Target, a stress responsive protein from Chloroflexota: MIQHIVLFRLNESVDDLLVSDLMANFEALPAAIPEIEHLEVARDIVGRPVSCHFGLVSRFADREALQRYQAHPVHVAAFERTKAHLDHMLVLDYELEA

Starting antibody Fv, its heavy (HC) and light (LC) chains each numbered sequentially: VH: QVQLVQSGAEVKKPGASVKVSCKASGYKNTTFLDNWVRQAPGQGLEWIGWILPVLELSKYNEKFKGRVTMTRDTSISTAYMELSRLRSDDTAVYYCATIIVIGGKKRIYWGQGTLVTVSS VL: DIQMTQSPSSLSASVGDRVTITCKASQNISRLIAWFQQKPGKAPKALIYSASSLQSGVPSRFSGSGSGTDFTLTISSLQPEDFATYYCQQFYDEPYTFGQGTKLEIK

Predicted complex (target, then binder):
Amino acid sequence: MIQHIVLFRLNESVDDLLVSDLMANFEALPAAIPEIEHLEVARDIVGRPVSCHFGLVSRFADREALQRYQAHPVHVAAFERTKAHLDHMLVLDYELEA
Amino acid sequence: QVQLVQSGAEVKKPGASVKVSCKASGYKNTTFLDNWVRQAPGQGLEWIGWILPVLELSKYNEKFKGRVTMTRDTSISTAYMELSRLRSDDTAVYYCATIIVIGGKKRIYWGQGTLVTVSS
Amino acid sequence: DIQMTQSPSSLSASVGDRVTITCKASQNISRLIAWFQQKPGKAPKALIYSASSLQSGVPSRFSGSGSGTDFTLTISSLQPEDFATYYCQQFYDEPYTFGQGTKLEIK
Repeated sequence: MIQHIVLFRLNESVDDLLVSDLMANFEALPAAIPEIEHLEVARDIVGRPVSCHFGLVSRFADREALQRYQAHPVHVAAFERTKAHLDHMLVLDYELEA
Repeated sequence: QVQLVQSGAEVKKPGASVKVSCKASGYKNTTFLDNWVRQAPGQGLEWIGWILPVLELSKYNEKFKGRVTMTRDTSISTAYMELSRLRSDDTAVYYCATIIVIGGKKRIYWGQGTLVTVSS
Repeated sequence: DIQMTQSPSSLSASVGDRVTITCKASQNISRLIAWFQQKPGKAPKALIYSASSLQSGVPSRFSGSGSGTDFTLTISSLQPEDFATYYCQQFYDEPYTFGQGTKLEIK
């Protein structure tokens, strides 16, 4: 089982409504992408200078499932909408133990 | 409790069109995908396509491309599937099958089915 | 298109029996398969998702296993309400094809 974590830091002009809209796009992905074992979409609640705006915590059976997810047209569509407002992102992938 | 209620049975002539509706109730309108599936009398199940309204994406089984249109009116929580240029072998029960995501978990709900009979 | 071949096509069993239904994919589909139960005149009901994940509200006597091309639906102790037709469906590549079905009847 692979844990896939993504943190999105958006541009300064982004407001809370836009963050909610971008999050909703990702919340829909489990309905269309069978490879997703779990997907949590969460907004940062503290707001430190180093904080992201929102992030994804997801799980995939193996590396092939993660690769198919990342290439999936529905994921590409959701990511492109966020990318238009993205300052930077961080990604962490690690293996979950049984 | 989620319920999907479909429109009533229809009798059509070859060459006509049919539009089946699927009204959802009992869930928050956030994360869903509408599948359409059919079953000819005494036969197995056949996938028609899906629509994902939030991202404005859809996919159709190539067998039906050019004859099927799937839409959703979000204001009344109703999905539609329209099949044109009907033939006798389009006689089937048509199902909506909606996938809803709640707490990161998928749930599949089916409508009761709509019998479409195509006869001359 | 990915072909899904179910076996057996029909099966007679008694209440209390352990029942196994198999589904074979024409190519590797990872774990991207679901199982459905359908009674005459009714819509299908989802049982298993992602090869082994039990849908909420489905009795624990139902289980699924397999990966790659060979998948199994198991009913550990058959109940009277389990007599139905069972279908598998792959979600690996479109079109999302179904198996032909397995009719489970009372012996």

All structures and outcomes here are computed predictions, and none has been confirmed by experiment.

Round 1 tries HC E56Y+V101Y+G104E with LC F91V. In CDR-H3, HC V101 rests on target P30 and A31, and HC G104 grazes target H38 and L39. HC E56 grazes target R81, and LC F91 meets target P34. Predicted affinity decreases. HC Y101 and E104 hydrogen-bond to the target's L39 backbone and H38, respectively, but the contact from position 101 to target A31 disappears. The new bonds may not repay that lost nonpolar fit.

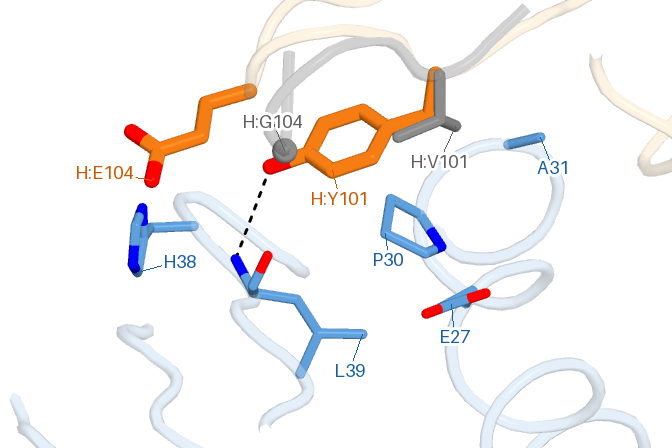
HC V101Y+G104E near target P30, A31, H38 and L39, with old side chains gray, new ones orange and target residues blue. Here and below, any dashes link polar atoms that lie close in one sampled model; the text counts only contacts that most of the models share.

Round 2 returns to the start for HC V54I+I100V. HC V54, in CDR-H2, makes a backbone hydrogen bond with target R81, while HC I100 has no stable contact. Predicted affinity increases, making this the best design so far. HC I54 keeps the bond and reaches target A24. Its extra methyl group plausibly covers more helix surface, although the two mutations are not separated.

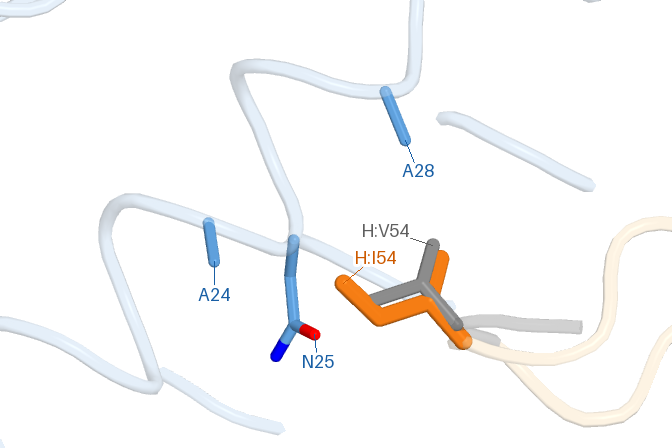
HC V54I beside target A24, N25 and A28.

Round 3 adds HC I54D+E56W and LC F91Y+Y96I. HC I54 touches target A24 and R81, HC E56 skims R81, LC F91 meets target P34, and LC Y96 makes no lasting contact. Predicted affinity decreases sharply. No reliable pose emerges, so contacts cannot explain the result, though aspartate seems ill suited to covering an alanine.

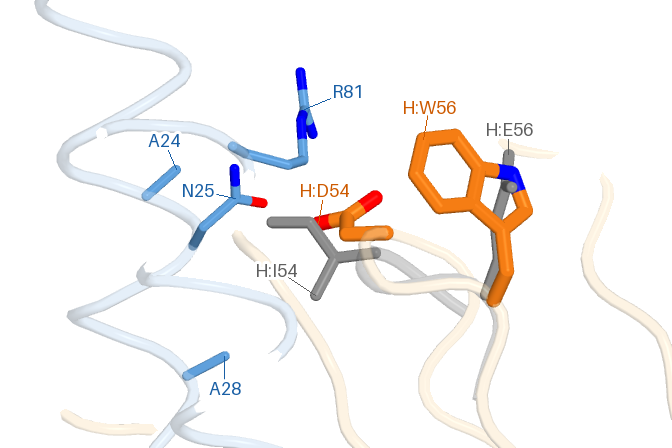
HC I54D+E56W with target A24, N25, A28 and R81.

Round 4 tests HC T31E+I54Y+L55S with LC Y92W. HC T31 touches target A28, HC I54 target A24, and HC L55 target N25, A77, A78 and R81. LC Y92 hydrogen-bonds to target E64 and R68. There is a large decrease in predicted affinity. HC Y54 disengages, HC S55 and E31 only brush the target, and HC L33 and W50 lose their packing. Serine is probably too small and polar to replace leucine between these helices.

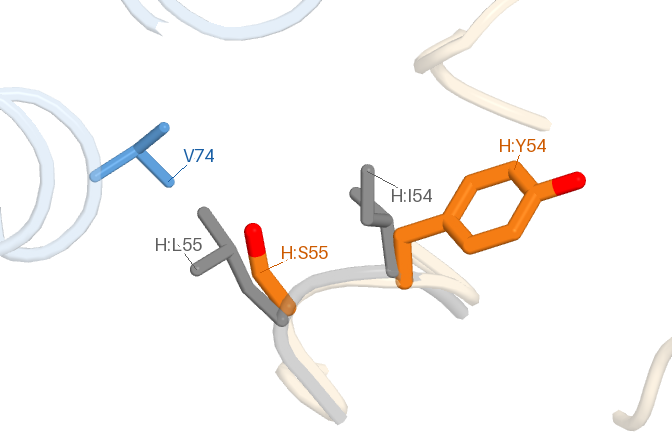
HC L55S+I54Y near target V74, with the old binder laid onto the new pose.

Round 5 pairs HC I54Y, at the target A24 and R81 contact, with LC F91L+Y92N+Y96F in CDR-L3, which faces target P34, E64 and R68. Again predicted affinity decreases steeply. HC Y54 lies against target A24 and N25 but loses the R81 bond, HC L55 leaves target A77, and LC N92 keeps only a backbone bond to target R68. A bulky ring at HC 54 may displace CDR-H2.

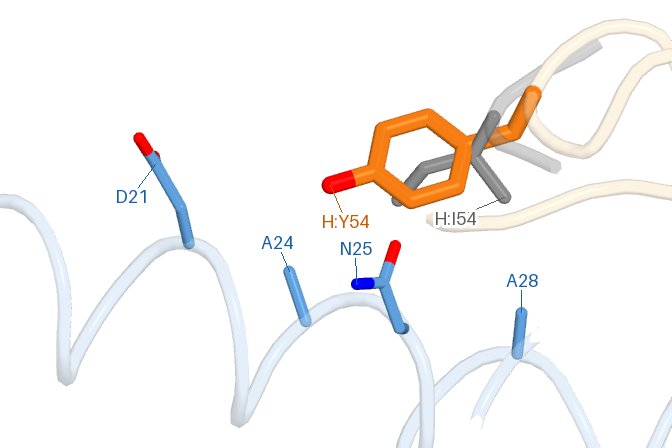
HC I54Y beside target D21, A24, N25 and A28.

Round 6 brings HC T31K+L57V and LC R31K+L32Y. HC T31, in CDR-H1, touches target A28, and HC L57 touches target V74. In CDR-L1, LC R31 currently lacks a stable partner, while LC L32 covers target P34 and E35. Predicted affinity increases, and these mutations carry forward. HC K31 lies along target A24, E27 and A28, forming a salt bridge with E27, and LC K31 pairs with target E37. HC V57 adds target P73, while LC Y32 keeps the leucine's partners. Complementary charge is a likely contributor.

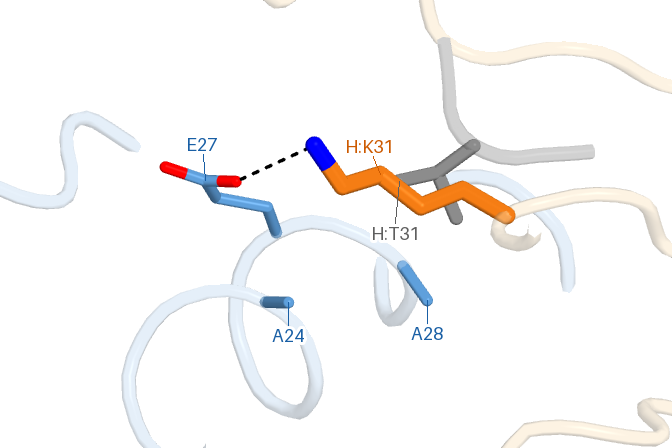
HC T31K with target A24, E27 and A28.

Round 7 makes LC Y32P+Y92H, replacing one tyrosine on target P34 and E35 and another bonded to target E64 and R68. The result is a decrease in predicted affinity. LC P32 loses target E35, and LC H92 loses target E64. Proline may both shorten the reach of CDR-L1 and constrain its backbone.

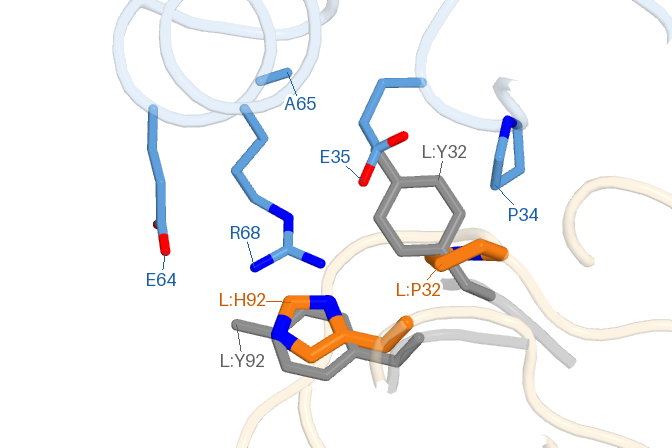
LC Y32P+Y92H near target P34, E35, E64, A65 and R68.

Round 8 applies HC K31G+L33M+L52S+L55F. These positions hold, in order, the salt bridge to target E27, target A31 and A32, target A28 and V74, and the patch around target A77. Predicted affinity decreases. HC F55 spreads onto target A28 and L29, but HC G31 and S52 nearly let go, and HC M33 loses target A31. Shrinking two well-placed side chains probably costs more than the ring returns.

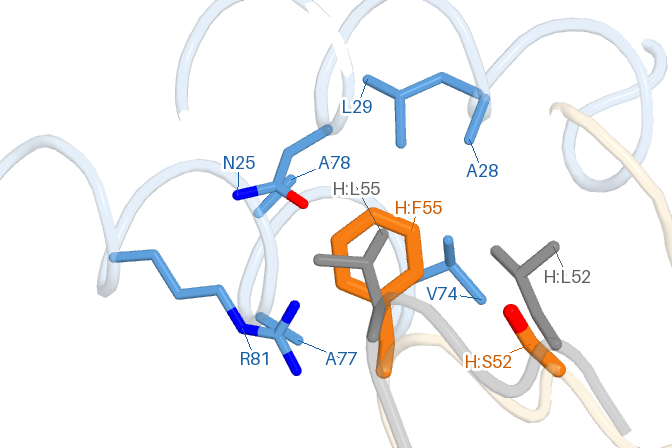
HC L55F+L52S among target N25, A28, L29, V74, A77, A78 and R81.

Round 9 tries HC W50L+V57L+V101N with LC F91W. HC W50 covers target H72 and V74, HC V57 target P73 and V74, and HC V101 target P30 and A31, while LC F91 skims target P34. Predicted affinity decreases greatly. HC L50 loses contact, HC L57 drops target P73, and HC N101 drops target A31. Leucine likely cannot span the gap that tryptophan fills, and polar asparagine is a poor match for alanine.

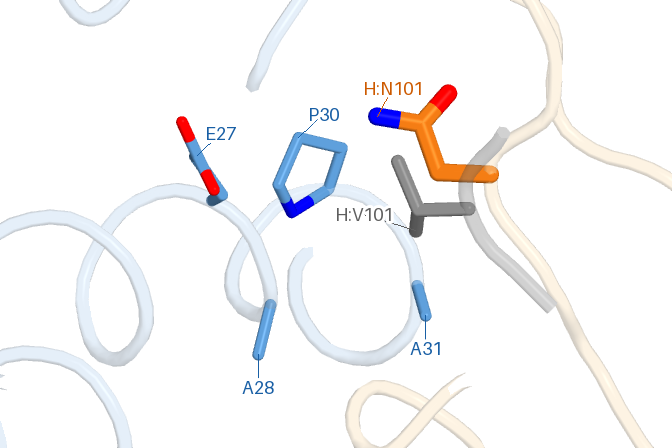
HC V101N beside target E27, A28, P30 and A31.

Round 10 combines HC E56D+K106R with LC Y32H+Y92F. HC E56 now forms a salt bridge with target R81, HC K106 rests on target P30, and the LC tyrosines contact target P34, E35, E64 and R68. Predicted affinity is essentially unchanged, so the set is not kept. HC R106 hydrogen-bonds to the backbone of target P30, I33 and I36, but the shorter HC D56 loses its bridge and LC F92 loses target E64. Gains and losses may cancel.

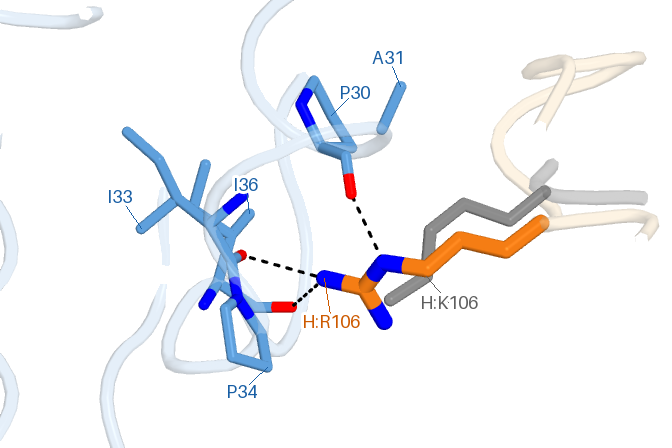
HC K106R with target P30, A31, I33, P34 and I36.

Round 11 tests HC F32G+K106R with LC I33L+Y96R. Of these, only HC K106 steadily touches the target, at P30. Predicted affinity increases, giving a new best design so far. HC R106 bonds to the target's P30, I33 and I36 backbone and packs against P34, while LC R96 bonds to the target's A32 backbone. Arginine suits the carbonyls exposed where a helix ends, which may explain the gain, though the two noncontacting mutations could also reshape the loops.

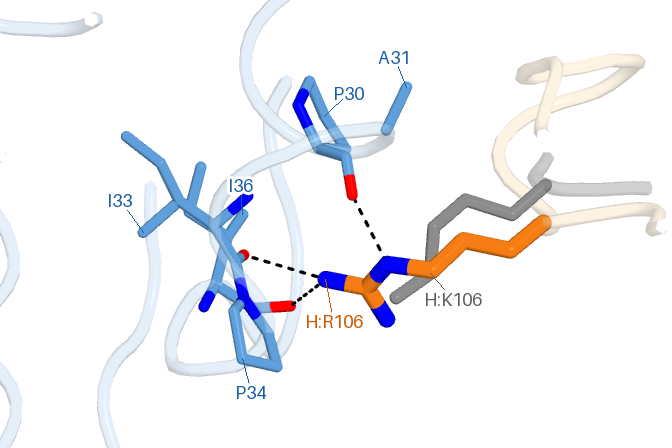
HC K106R against target P30, A31, I33, P34 and I36.

Round 12 tries HC R106K, at those backbone bonds, with LC Y32L+F91L+Y92F, whose old rings meet target P34, E35 and R68. Predicted affinity holds level, and nothing is adopted. HC K106 retains only packing on target P30, while the LC replacements keep their partners. The lost bonds have no evident cost here, so HC R106 alone may not explain the previous gain.

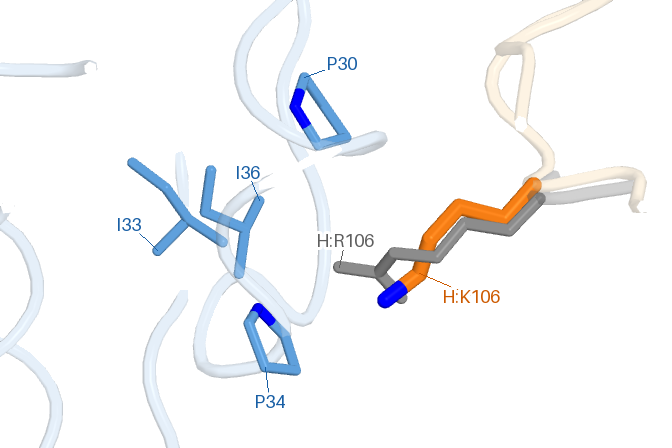
HC R106K near target P30, I33, P34 and I36.

Round 13 makes HC I99V and LC Y92T, which respectively touch target A31 and R68. Little changes in predicted affinity, and the best design so far stands. HC V99 still reaches target A31, while LC T92 loses contact altogether, suggesting that the tyrosine contributes little.

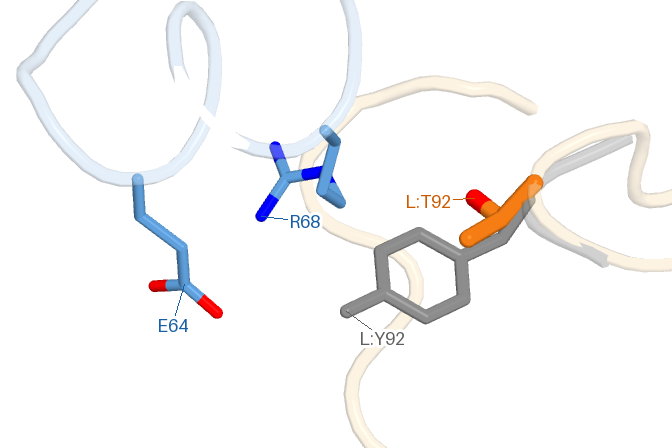
LC Y92T near target E64 and R68.

Round 14 introduces HC I54F+L55I+I99E with LC F91W, at positions that cover, in turn, target A24, the A77 patch, A31 and P34. A large decrease in predicted affinity follows. The pose is too uncertain to interpret, although burying glutamate against target A31 would be expected to cost energy.

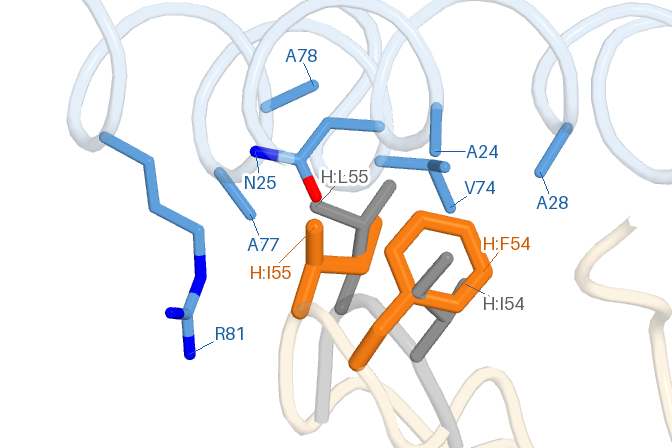
HC L55I+I54F with target A24, N25, A28, V74, A77, A78 and R81.

Round 15 tests HC V57F with LC Y32V+Y92R+D93E. HC V57 sits on target P73 and V74, LC Y32 on target P34 and E35, and LC Y92 on target R68, which also forms a salt bridge with LC D93. Predicted affinity decreases. LC R92 gains bridges to target E35 and E64 but brings positive charge near R68, and LC E93 loses its bridge. LC V32 drops target E35. HC F57 adds target A77, yet HC K31 and W50 lose some packing. Repulsion and poorer fit probably outweigh the new pairs.

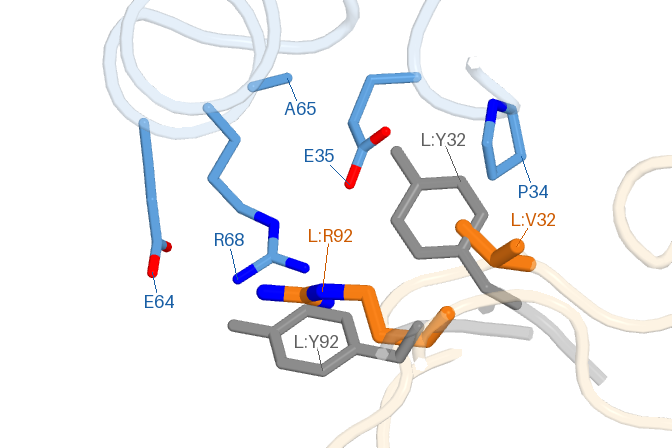
LC Y92R+Y32V near target P34, E35, E64, A65 and R68.

Round 16 pairs HC L52F, where leucine touches target A28 and V74, with LC Y32L over target P34 and E35. Predicted affinity stays about the same, and neither is kept. HC F52 adds target A32, while HC I54 shifts from target A24 to A28. The ring seems to redistribute packing without improving it.

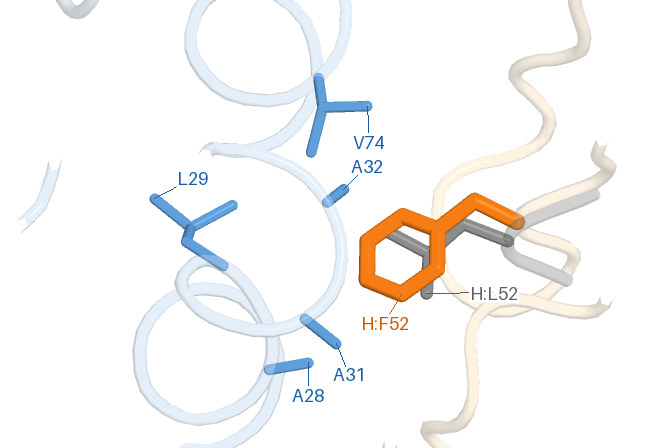
HC L52F among target A28, L29, A31, A32 and V74.

Round 17 applies HC L33F with LC Y32R+Y49F+Y92F. HC L33 covers target A31 and A32, LC Y32 target P34 and E35, and LC Y92 target R68, while LC Y49, in the framework, grazes target P34. No real change in predicted affinity results. HC F33 keeps both alanines. LC R32 forms a salt bridge with target E35 as LC K31 loses its own with target E37, possibly an even trade.

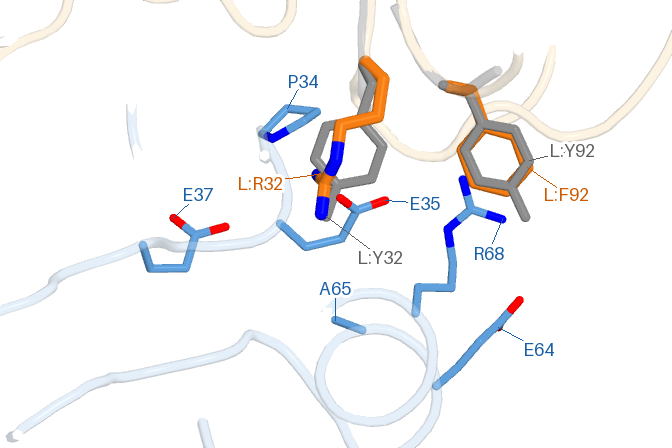
LC Y32R+Y92F with target P34, E35, E37, E64, A65 and R68.

The overall best design comes from round 11 and carries HC T31K+F32G+V54I+L57V+I100V+K106R and LC R31K+L32Y+I33L+Y96R. Its modelled interface is confident, and its predicted affinity is far above that of the start.

Final sequence: VH: QVQLVQSGAEVKKPGASVKVSCKASGYKNTKGLDNWVRQAPGQGLEWIGWILPILEVSKYNEKFKGRVTMTRDTSISTAYMELSRLRSDDTAVYYCATIVVIGGKRRIYWGQGTLVTVSS VL: DIQMTQSPSSLSASVGDRVTITCKASQNISKYLAWFQQKPGKAPKALIYSASSLQSGVPSRFSGSGSGTDFTLTISSLQPEDFATYYCQQFYDEPRTFGQGTKLEIK

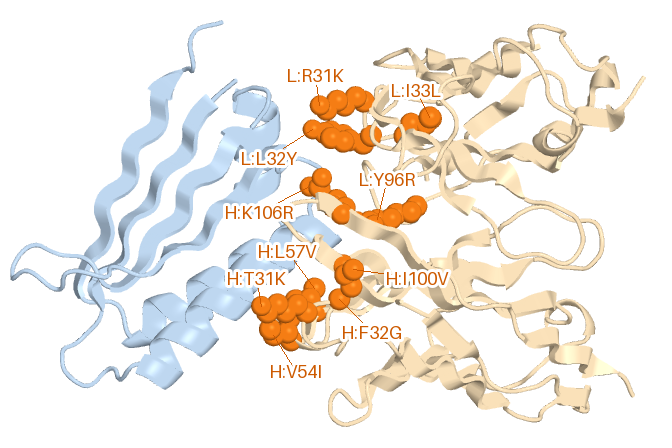
The final complex, with the target pale blue, the binder pale orange and mutated side chains as orange spheres.

The predictions favor nonpolar cover for this target's alanine-rich helices: HC W50, I54, L55 and V57 over target A24 and H72 to R81, and hydrophobic side chains at HC 33, 52, 99 and 101 around target A28 to A32. Around that core they favor lysines facing target E27 and E37, HC E56 facing target R81, LC D93 facing target R68, and arginines at LC 96 and perhaps HC 106 for the backbone where the P30 helix ends. LC 32 accepts varied side chains that reach both target P34 and E35, and LC 92 is fairly tolerant.

Since mutations come in groups, the warnings are inferences. The predictions argue against aromatic or acidic residues at HC 54, small or polar replacements in the nonpolar core, tryptophan at LC 91, and positive charge beside target R68.